# Mutating a nanobody against a formylmethanofuran dehydrogenase subunit E domain-containing protein

The target is a formylmethanofuran dehydrogenase subunit E domain-containing protein from Campylobacterales.

Target sequence: MIYPEFFNNIETIKLQDKLANFLGTFQNGEVEFSYLDIVKSAGHSCPTVTGAYLMTLEGLKALYPNEIPQRGDIFVEFKEDSNEGVAGVIANVITQITGATETFGFKGIGSNFSRNGLMEFNANISSSVKFTRQDNGNSIEVNYNPNCIPGNPLQQELMQKIMQGIATAEEKISFGKLWQQRVENIFANIDKVITIK

Starting nanobody, numbered sequentially rather than by an antibody scheme: QVQLQESGGGLVQAGGSLRLSCAASGTDVRVPLWGWYRQAPGKERELVAGIFRNGKAFYADSVKGRFTISRDNAKNTVYLQMNSLKPEDTAVYYCAVYARDLATGGRSEEYWGQGTQVTVSS

Backbone model:
């Protein structure tokens, strides 16, 4: 599997998962997600998948200052409903990292370790996503806006040629490289695209 | 629309116990998070305890070890067991929910009860 090299330079998301520890899956429940892990699950790398990863990375840092985030103990709310815009794509990424699901996740063992009931859509929040710790009720809201990081102007022209069936092999490759270049630029400008409140 | 009914307040001696209840009316009400808040005269309303749908609970430091929040999802009811009560616990106690009325297809909304008085005498 060959992928853009910059994927290897992206800060990972480290969590402790008490269910994984309990079941002997990971020593001390320690788990680490790379951007590549998320891209494999999502099936592609795009500004939306990037944004979901960054909202989780930066959101969990703010929610757990000087602590390791607790996977499975984070309640997640979305302003949009699951079928609006790109909320479903973002939710799938957040589920992979945090374990939170709306209905389909693990139902737990006794009263512990459930993963369902940890995600709600169509919430009355001012930001795109809100993360809440279940252990103390502390929360943060996160917005992602990549519009200040534009793609290369040639991307639209090349996309049109590809969709019309007139692009050369070189033009298809060029489009993919330019597409990933914007993703790399977003990762280089986290403070411009992520707002936490 | 979701409506909340608190009960169980009253007058109690210091060291005593009370159990508050709050029921949400409405079929198909999803309540992912219940909260109990309190407001003493002249003070801001403060969080006392919260409980998520999965039963995980959290507490204000001032009540940890003395108060226990619980919920019955089948009855759409939350409880606050208050033990070792102190005069400082005197306040109007409010239940609050962040709930979605599935019958109307509505957005999740914040709902508050009318409040129940708890008075702890020395």
């Amino acid at each position: 599997m060959i992928y853009p090299e910059f994927f290897n330079n992206i800060e990972t998301i480290k969590l402790q998962d008490k269910l994984a520890n309990f079941l002997g899956t990971f020593q001390n429940g320690e788990v680490e997600f790379s951007y590549l892990d998320i891209v494999k699950s999502a099936g592609h790398s795009c500004p939306t998948v990037t944004g979901a990863y960054l909202m989780t990375l930066e959101g969990l840092k703010a929610l757990y200052p000087n602590e390791i985030p607790q996977r499975g103990d984070i309640f997640v709310e979305f302003k949009e409903d699951s079928n609006e815009g790109v909320a479903g794509v973002i939710a799938n990424v957040i589920t992979q990292i945090t374990g939170a699901t709306e209905t389909f996740g693990f139902k737990g063992i006794g009263s512990n370790f459930s993963r369902n009931g940890l995600m709600e859509f169509n919430a009355n929040i001012s930001s795109s996503v809100k993360f809440t710790r279940q252990d103390n009720g502390n929360s943060i809201e996160v917005n992602y806006n990549p519009n200040c990081i534009p793609g290369n102007p040639l991307q639209q022209e090349l996309m049109q040629k590809i969709m019309q069936g007139i692009a050369t092999a070189e033009e298809k490759i060029s489009f993919g490289k330019l597409w990933q270049q914007r993703v790399e630029n977003i990762f280089a400008n986290i403070d411009k695209v992520i707002t936490i409140k | 629309q979701v409506q909340l009914q608190e009960s169980g307040g009253g007058l109690v001696q210091a060291g005593g116990s009370l159990r508050l209840s709050c029921a949400a009316s409405g079929t198909d009400v999803r309540v992912p998070l219940w909260g109990w808040y309190r407001q003493a005269p002249g003070k801001e309303r403060e969080l006392v305890a919260g409980i998520f749908r999965n039963g995980k609970a959290f507490y204000a430091d001032s009540v940890k070890g003395r108060f226990t929040i619980s919920r019955d999802n089948a009855k759409n009811t939350v409880y606050l067991q208050m033990n070792s009560l102190k005069p400082e616990d005197t306040a109007v106690y409010y239940c609050a929910v962040y709930a979605r009325d599935l019958a109307t297809g509505g957005r999740s909304e914040e709902y508050w009860g009318q409040g129940t008085q708890v008075t702890v005498s020395s």

All structures and outcomes below were predicted by computer, and none has been tested in the laboratory.

Mutant 1 combined Phe52→His in CDR2 with Tyr98→Trp in CDR3. The nanobody's Phe52 had packed against the target's Phe75, Thr132 and Gln134, while Tyr98 lay against target Glu77, Ala123 and Asn124, hydrogen bonding to Glu77 and the Asn124 backbone. Predicted affinity decreased sharply, and the starting design remained the parent sequence. No reliable binding pose emerged. Histidine is more polar than phenylalanine and tryptophan is bulkier than tyrosine, so either could have been responsible.

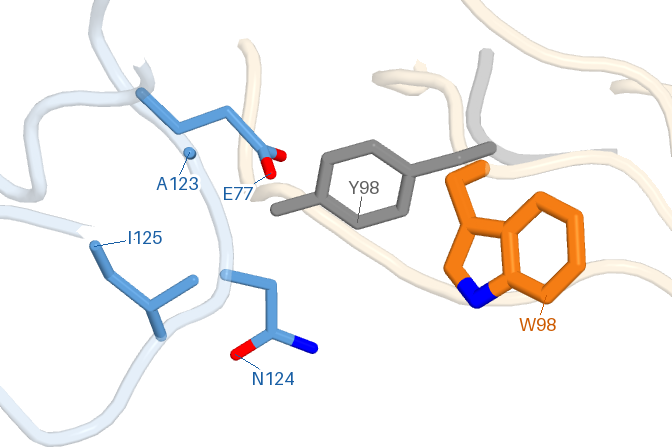
Tyr98→Trp laid onto the earlier pose near target Glu77, Ala123 and Asn124, with the old side chain gray, the new one orange and target residues blue. The close-ups each come from a single predicted structure, whose polar contacts are dashed; the text goes by what most predictions agree on, which may be fewer bonds.

Mutant 2 carried only Phe52→Asn, replacing the ring that rested on target Phe75, Thr132 and Gln134. It was predicted to bind far worse than the parent sequence and was discarded. The nanobody again had no dependable pose. A small polar amide probably could not replace a broad nonpolar face against the target's Phe75.

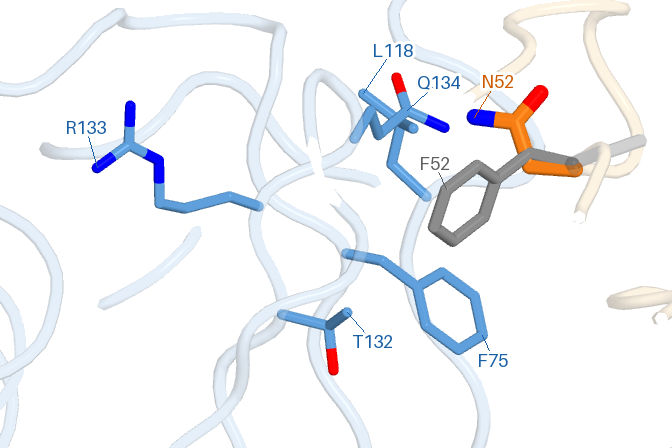
Phe52→Asn laid onto the earlier pose near target Phe75, Thr132 and Gln134.

Mutant 3 paired Lys56→Met with Phe58→Tyr, both in CDR2. Lys56 had formed a salt bridge with target Asp73 and leaned on Gln134, and Phe58 had covered target Asn136 and Gly137. The pair was expected to reduce affinity greatly and was dropped. Its placement on the target was uncertain. Methionine cannot make the salt bridge, and tyrosine adds a hydroxyl that needs room and a partner, but the two effects could not be separated.

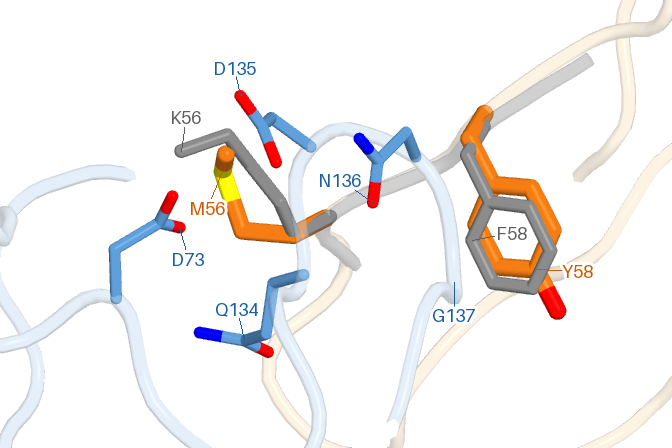
Lys56→Met and Phe58→Tyr near target Asp73, Gln134, Asn136 and Gly137.

Mutant 4 joined Phe52→Leu to Arg107→Val in CDR3. Phe52 had sat on the target patch around Phe75. Arg107 had stretched along target Asn122, Ala123 and Asn124, hydrogen bonding to Asn122 and the Lys79 backbone. This mutant scored far below the parent sequence and was not kept. There was no trustworthy pose to inspect. Leucine lacks the flat ring and valine lacks arginine's reach and hydrogen bond donors, so both loops may have lost support.

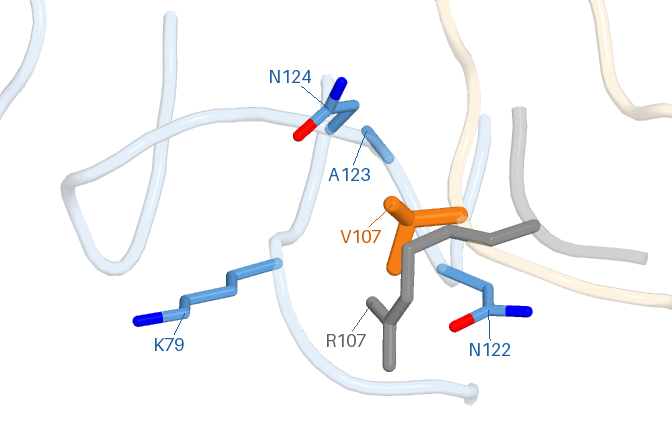
Arg107→Val laid onto the earlier pose near target Lys79, Asn122, Ala123 and Asn124.

Mutant 5 introduced Val29→Phe in CDR1 and Tyr98→Arg. Val29 had no steady contact with the target, whereas Tyr98 had hydrogen bonded to target Glu77 and the Asn124 backbone. Predicted affinity increased, and this became the parent sequence. Phe29 also made no lasting contact, while Arg98 formed a salt bridge with Glu77, although it came close to the target's positively charged Lys130. Pairing the acid with an opposite charge plausibly outweighed that repulsion, but an indirect contribution from Phe29 could not be excluded.

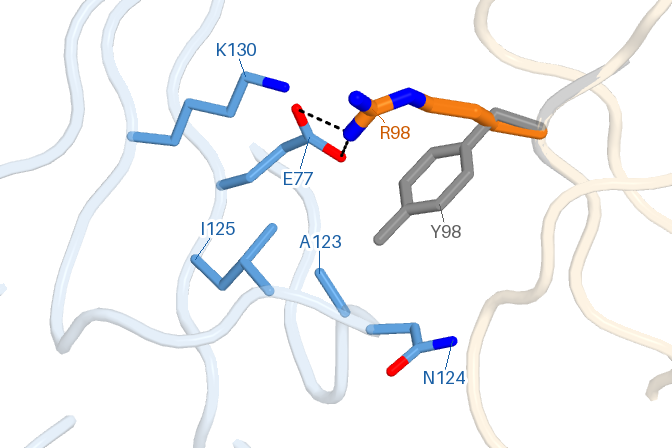
Tyr98→Arg near target Glu77, Ala123, Asn124 and Lys130.

Mutant 6 made the single mutation Ser108→Leu in CDR3. Ser108 had touched target Ala123, and its backbone had hydrogen bonded to the backbones of Asn122 and Asn124. The mutant was predicted to bind far better and replaced the parent sequence. Leu108 preserved those backbone bonds and packed against Glu77 and Glu120 as well as Ala123. The nanobody's Arg100 gained a hydrogen bond to the target's Phe121 backbone and Arg107 engaged Asn124, though Arg30 lost its salt bridge to target Glu102. Leucine probably filled space that serine had left open. Even glutamates offer a nonpolar surface, through the carbons that lead to their charged tips.

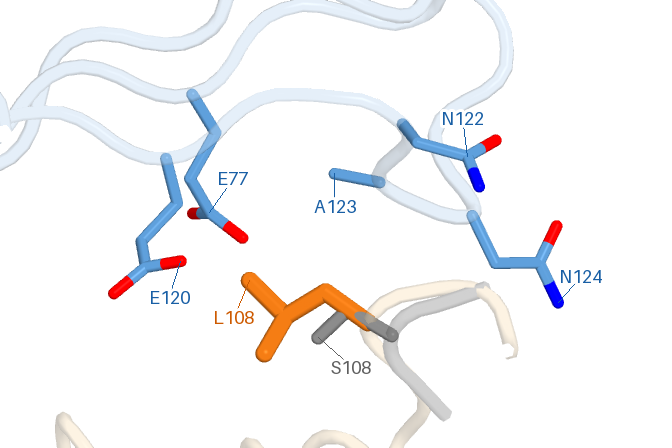
Ser108→Leu near target Glu77, Glu120, Asn122, Ala123 and Asn124.

Mutant 7 tested Pro32→Leu in CDR1, where the proline had packed against target Phe75 and Glu120. Predicted affinity was essentially unchanged, so the parent sequence stood. Leu32 touched Glu120 but no longer Phe75, and the nanobody's Asn54 lost a hydrogen bond to target Ser114. Those particular contacts appeared to be dispensable, or else were offset by leucine's own packing.

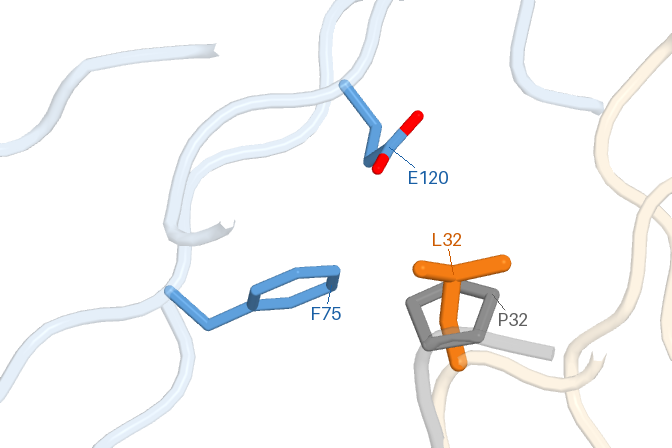
Pro32→Leu near target Phe75 and Glu120.

Mutant 8 combined the reversion Arg98→Tyr with Arg107→Lys. Arg98 had held the salt bridge to target Glu77, and Arg107 had packed on target Asn122 and Asn124, hydrogen bonding to the latter. The combination was expected to reduce affinity and was set aside. Tyr98 made a neutral hydrogen bond to Glu77, and Lys107 retained contact only with Asn122. Elsewhere in the nanobody, Leu108 came off Glu77 and Asn54 lost Ser114, while Arg30 regained target Glu102. The result was consistent with a preference for arginine at position 98, but lysine's failure to engage Asn124 could also explain it.

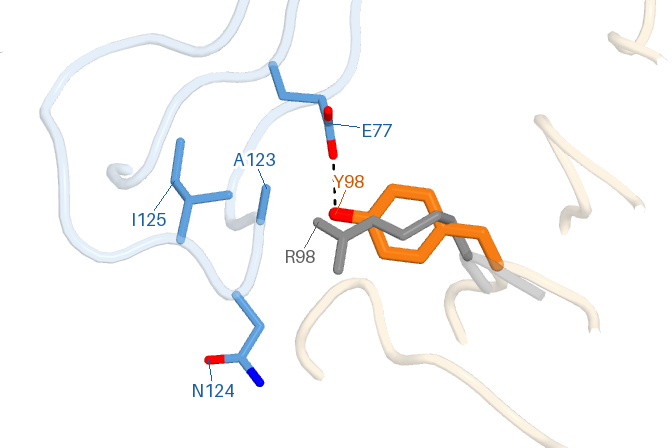
Arg98→Tyr near target Glu77, Ala123 and Asn124.

Mutant 9 brought together Val31→Ile and Trp34→Met in CDR1. Neither original residue had consistently touched the target. The mutant scored above the parent sequence, and both mutations were carried forward. The new side chains made no steady target contact either, so the contacts did not explain the gain. A change in the nanobody's internal packing or loop shape was one possibility.

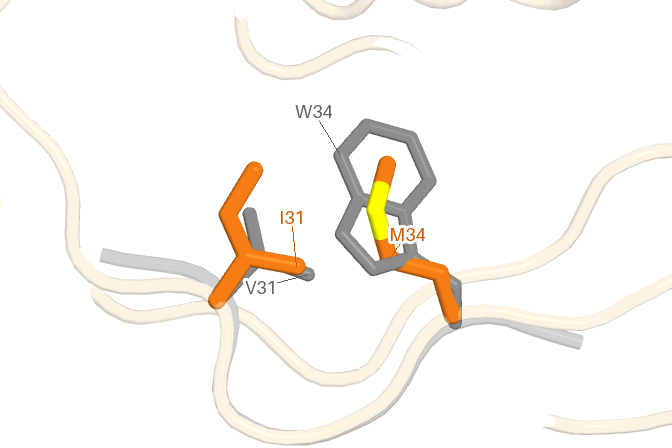
Val31→Ile and Trp34→Met, with no target residue close enough to draw.

Mutant 10 changed both CDR2 phenylalanines, with Phe52→Tyr and Phe58→Ser. Phe52 had rested on target Phe75 and Gln134, and Phe58 on target Asn136 and Gly137. Predicted affinity decreased steeply, and neither mutation was retained. The complex had no convincing pose. The added hydroxyl at position 52 may have fitted poorly, and serine at 58 removed most of a packing surface, so either could have unseated the loop.

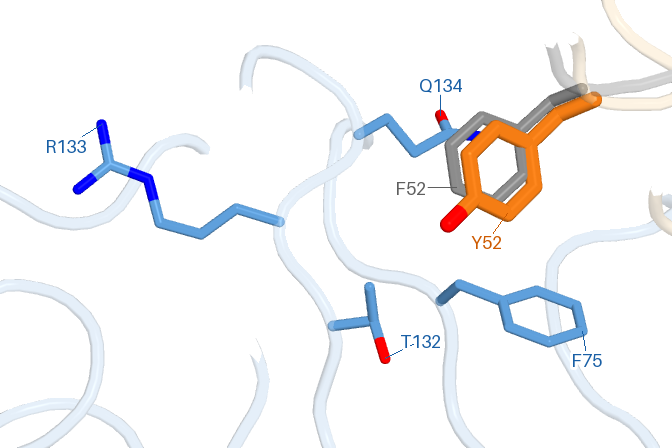
Phe52→Tyr near target Phe75, Thr132 and Gln134.

Mutant 11 carried Ala57→Thr, at a CDR2 position that had only grazed target Gln134. It scored about level with the parent sequence, which was kept. Thr57 brushed Gln134 and Asp135 without packing firmly on either. The side chain was probably too peripheral for a little extra bulk or a hydroxyl to matter.

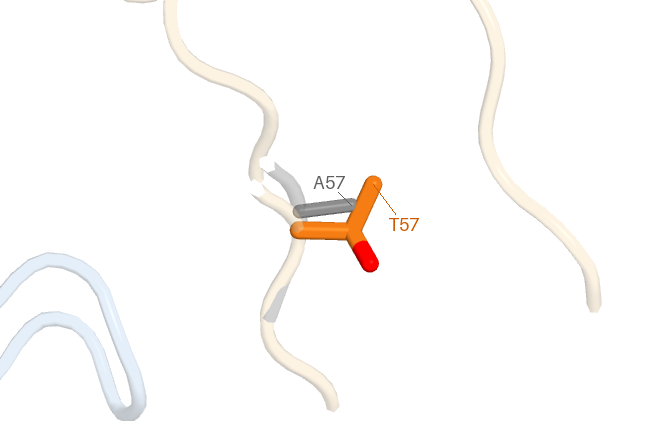
Ala57→Thr, with no target residue close enough to draw.

Mutant 12 paired Phe58→Val with Arg107→Gln. Phe58 had spanned target Asn136 and Gly137, while Arg107 had contacted target Asn122 and hydrogen bonded to Asn124. The mutant was predicted to bind worse and went no further. Val58 reached only Asn136, and Gln107 packed on Asn124 without the hydrogen bond. Other CDR3 contacts shifted, with Arg100 trading target Glu120 for Asp81, Glu109 losing a hydrogen bond to Asn124, and Arg98 and Gly106 gaining bonds to the same target loop. Both replacements were shorter, and their reduced coverage probably outweighed those gains.

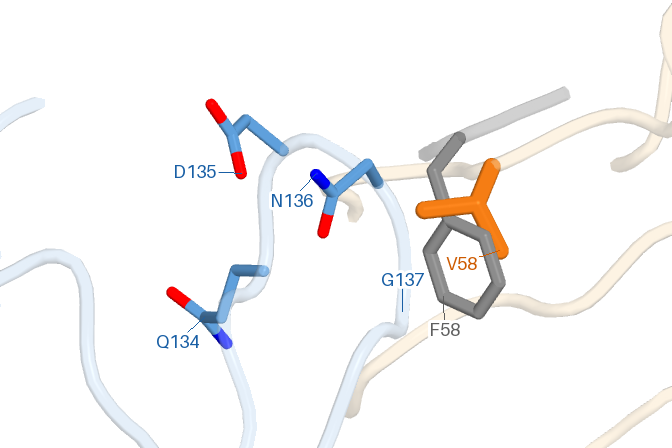
Phe58→Val near target Asn136 and Gly137.

Mutant 13 made the mutation Ala103→Gly in CDR3, where the alanine had no persistent target contact. Predicted affinity stayed about the same, and the parent sequence was unchanged. Gly103 made no steady contact either. Losing the methyl group, with whatever flexibility that added, seemed to matter little here.

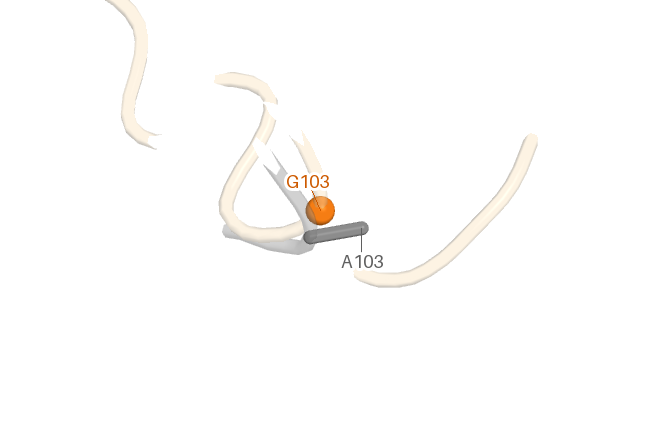
Ala103→Gly, with no target residue close enough to draw.

Mutant 14 combined Phe58→Tyr with Arg98→Gly. Phe58 had lain on target Asn136 and Gly137, and Arg98 had packed against target Glu77 and formed a salt bridge with it, close to Lys130. The mutant scored far below the parent sequence and was rejected. Tyr58 kept the phenylalanine's contacts, but Gly98 no longer engaged the target, and the nanobody's Arg100 switched from target Glu120 to Asp81. Losing the Glu77 pairing was the most visible explanation. However, Tyr58 had also been present in mutant 3, so it could not be assumed harmless.

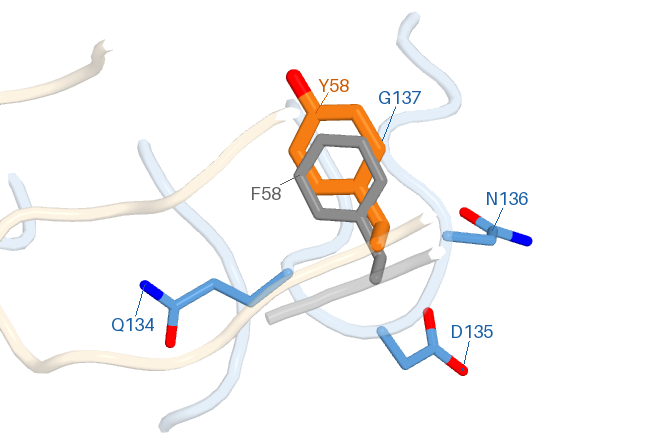
Phe58→Tyr near target Gln134, Asn136 and Gly137.

Mutant 15 introduced Leu102→Arg and Glu110→Thr in the nanobody's CDR3, where neither residue had made steady contact with the target. Together they were expected to enhance affinity, and the mutant became the parent sequence. Neither new side chain formed a lasting contact. However, Arg98 gained a hydrogen bond to the target's Asn124 backbone and was no longer close to Lys130, and Arg107 added packing on target Ala123. The loop may have settled into a better position. Both mutations also made it more positive, which could suit a surface bearing Glu77 and Glu120.

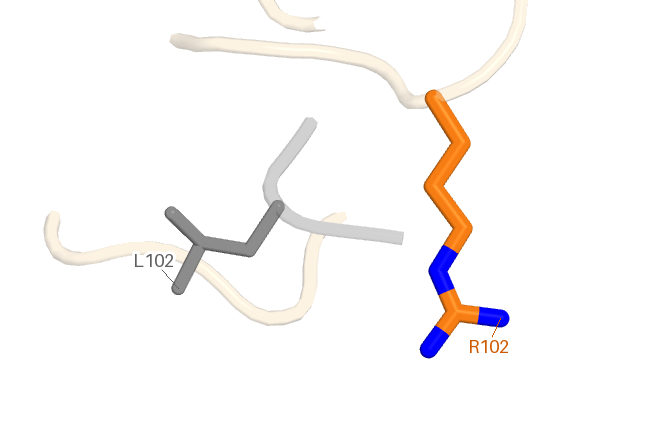
Leu102→Arg with the old binder laid onto the new pose and no target residue close enough to draw.

Mutant 16 joined Phe52→Tyr to Phe58→Gln. The original rings had packed on target Phe75 and Gln134, and on target Asn136 and Gly137, respectively. It was predicted to bind much worse and was discarded. As with mutant 10, no pose could be assigned with confidence. Making both positions more polar probably disrupted CDR2 packing, although the share due to each remained unknown.

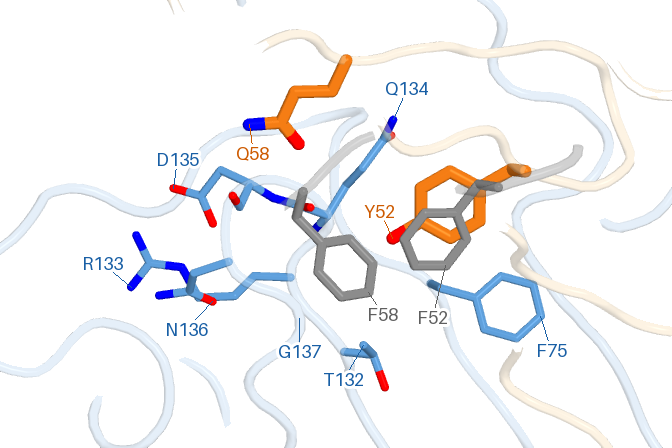
Phe52→Tyr and Phe58→Gln near target Phe75, Gln134, Asn136 and Gly137.

Mutant 17 carried Phe52→Leu alone, replacing the ring that lay against target Phe75 and Gln134. Predicted affinity decreased greatly, and the parent sequence was retained. Leu52 still touched both residues, and the nanobody's Phe58 gained packing on Gln134. However, Asn54 lost its hydrogen bonds to target Ser114 and Gln134, now merely resting on Ser114, and Arg98 lost its bond to the Asn124 backbone. Being nonpolar was apparently not enough at position 52. The ring's shape probably helped to position the rest of the interface.

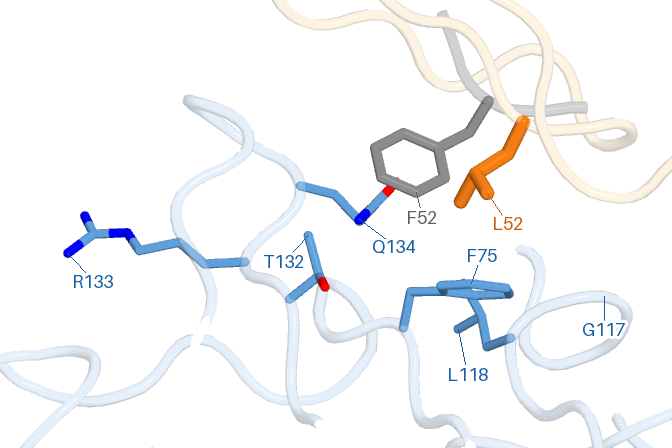
Phe52→Leu near target Phe75, Thr132 and Gln134.

The best design overall was mutant 15, which was predicted to bind far better than the starting nanobody and had a confidently modelled interface. It carried Val29→Phe, Val31→Ile, Trp34→Met, Tyr98→Arg, Leu102→Arg, Ser108→Leu and Glu110→Thr.

Final sequence: QVQLQESGGGLVQAGGSLRLSCAASGTDFRIPLMGWYRQAPGKERELVAGIFRNGKAFYADSVKGRFTISRDNAKNTVYLQMNSLKPEDTAVYYCAVRARDRATGGRLETYWGQGTQVTVSS

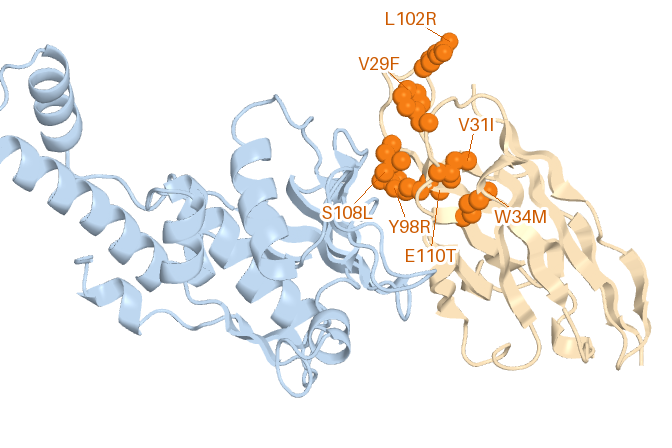
The whole final complex, with the target pale blue, the binder pale orange and side chains that differ from the start shown as orange spheres.

Against this target, the predictions favored an aromatic CDR2 and an arginine-rich CDR3 with one well-placed nonpolar side chain. In CDR2, they favored Phe52 against the target's Phe75 and Gln134, and Phe58 over Asn136 and Gly137, though position 58 was never changed alone. In that arrangement, the nanobody's Asn54 hydrogen bonded to target Ser114 and Gln134. In CDR3, the clearest preference was for Leu108, which packed on target Glu77, Glu120 and Ala123 while its backbone paired with Asn122 and Asn124. Around it, the favored design placed Arg98 at Glu77, Arg100 at Glu120 and Arg107 along the Asn122 to Asn124 loop, with Arg30 from CDR1 meeting target Glu102 and Glu120.

The predictions argued most strongly against replacing the nanobody's Phe52, whether with a polar side chain or with leucine. On evidence from paired mutations only, they also disfavored changing Lys56 or Phe58, removing the charge at position 98 and shortening Arg107. Positions 32, 57 and 103 tolerated the substitutions tried, without a predicted gain.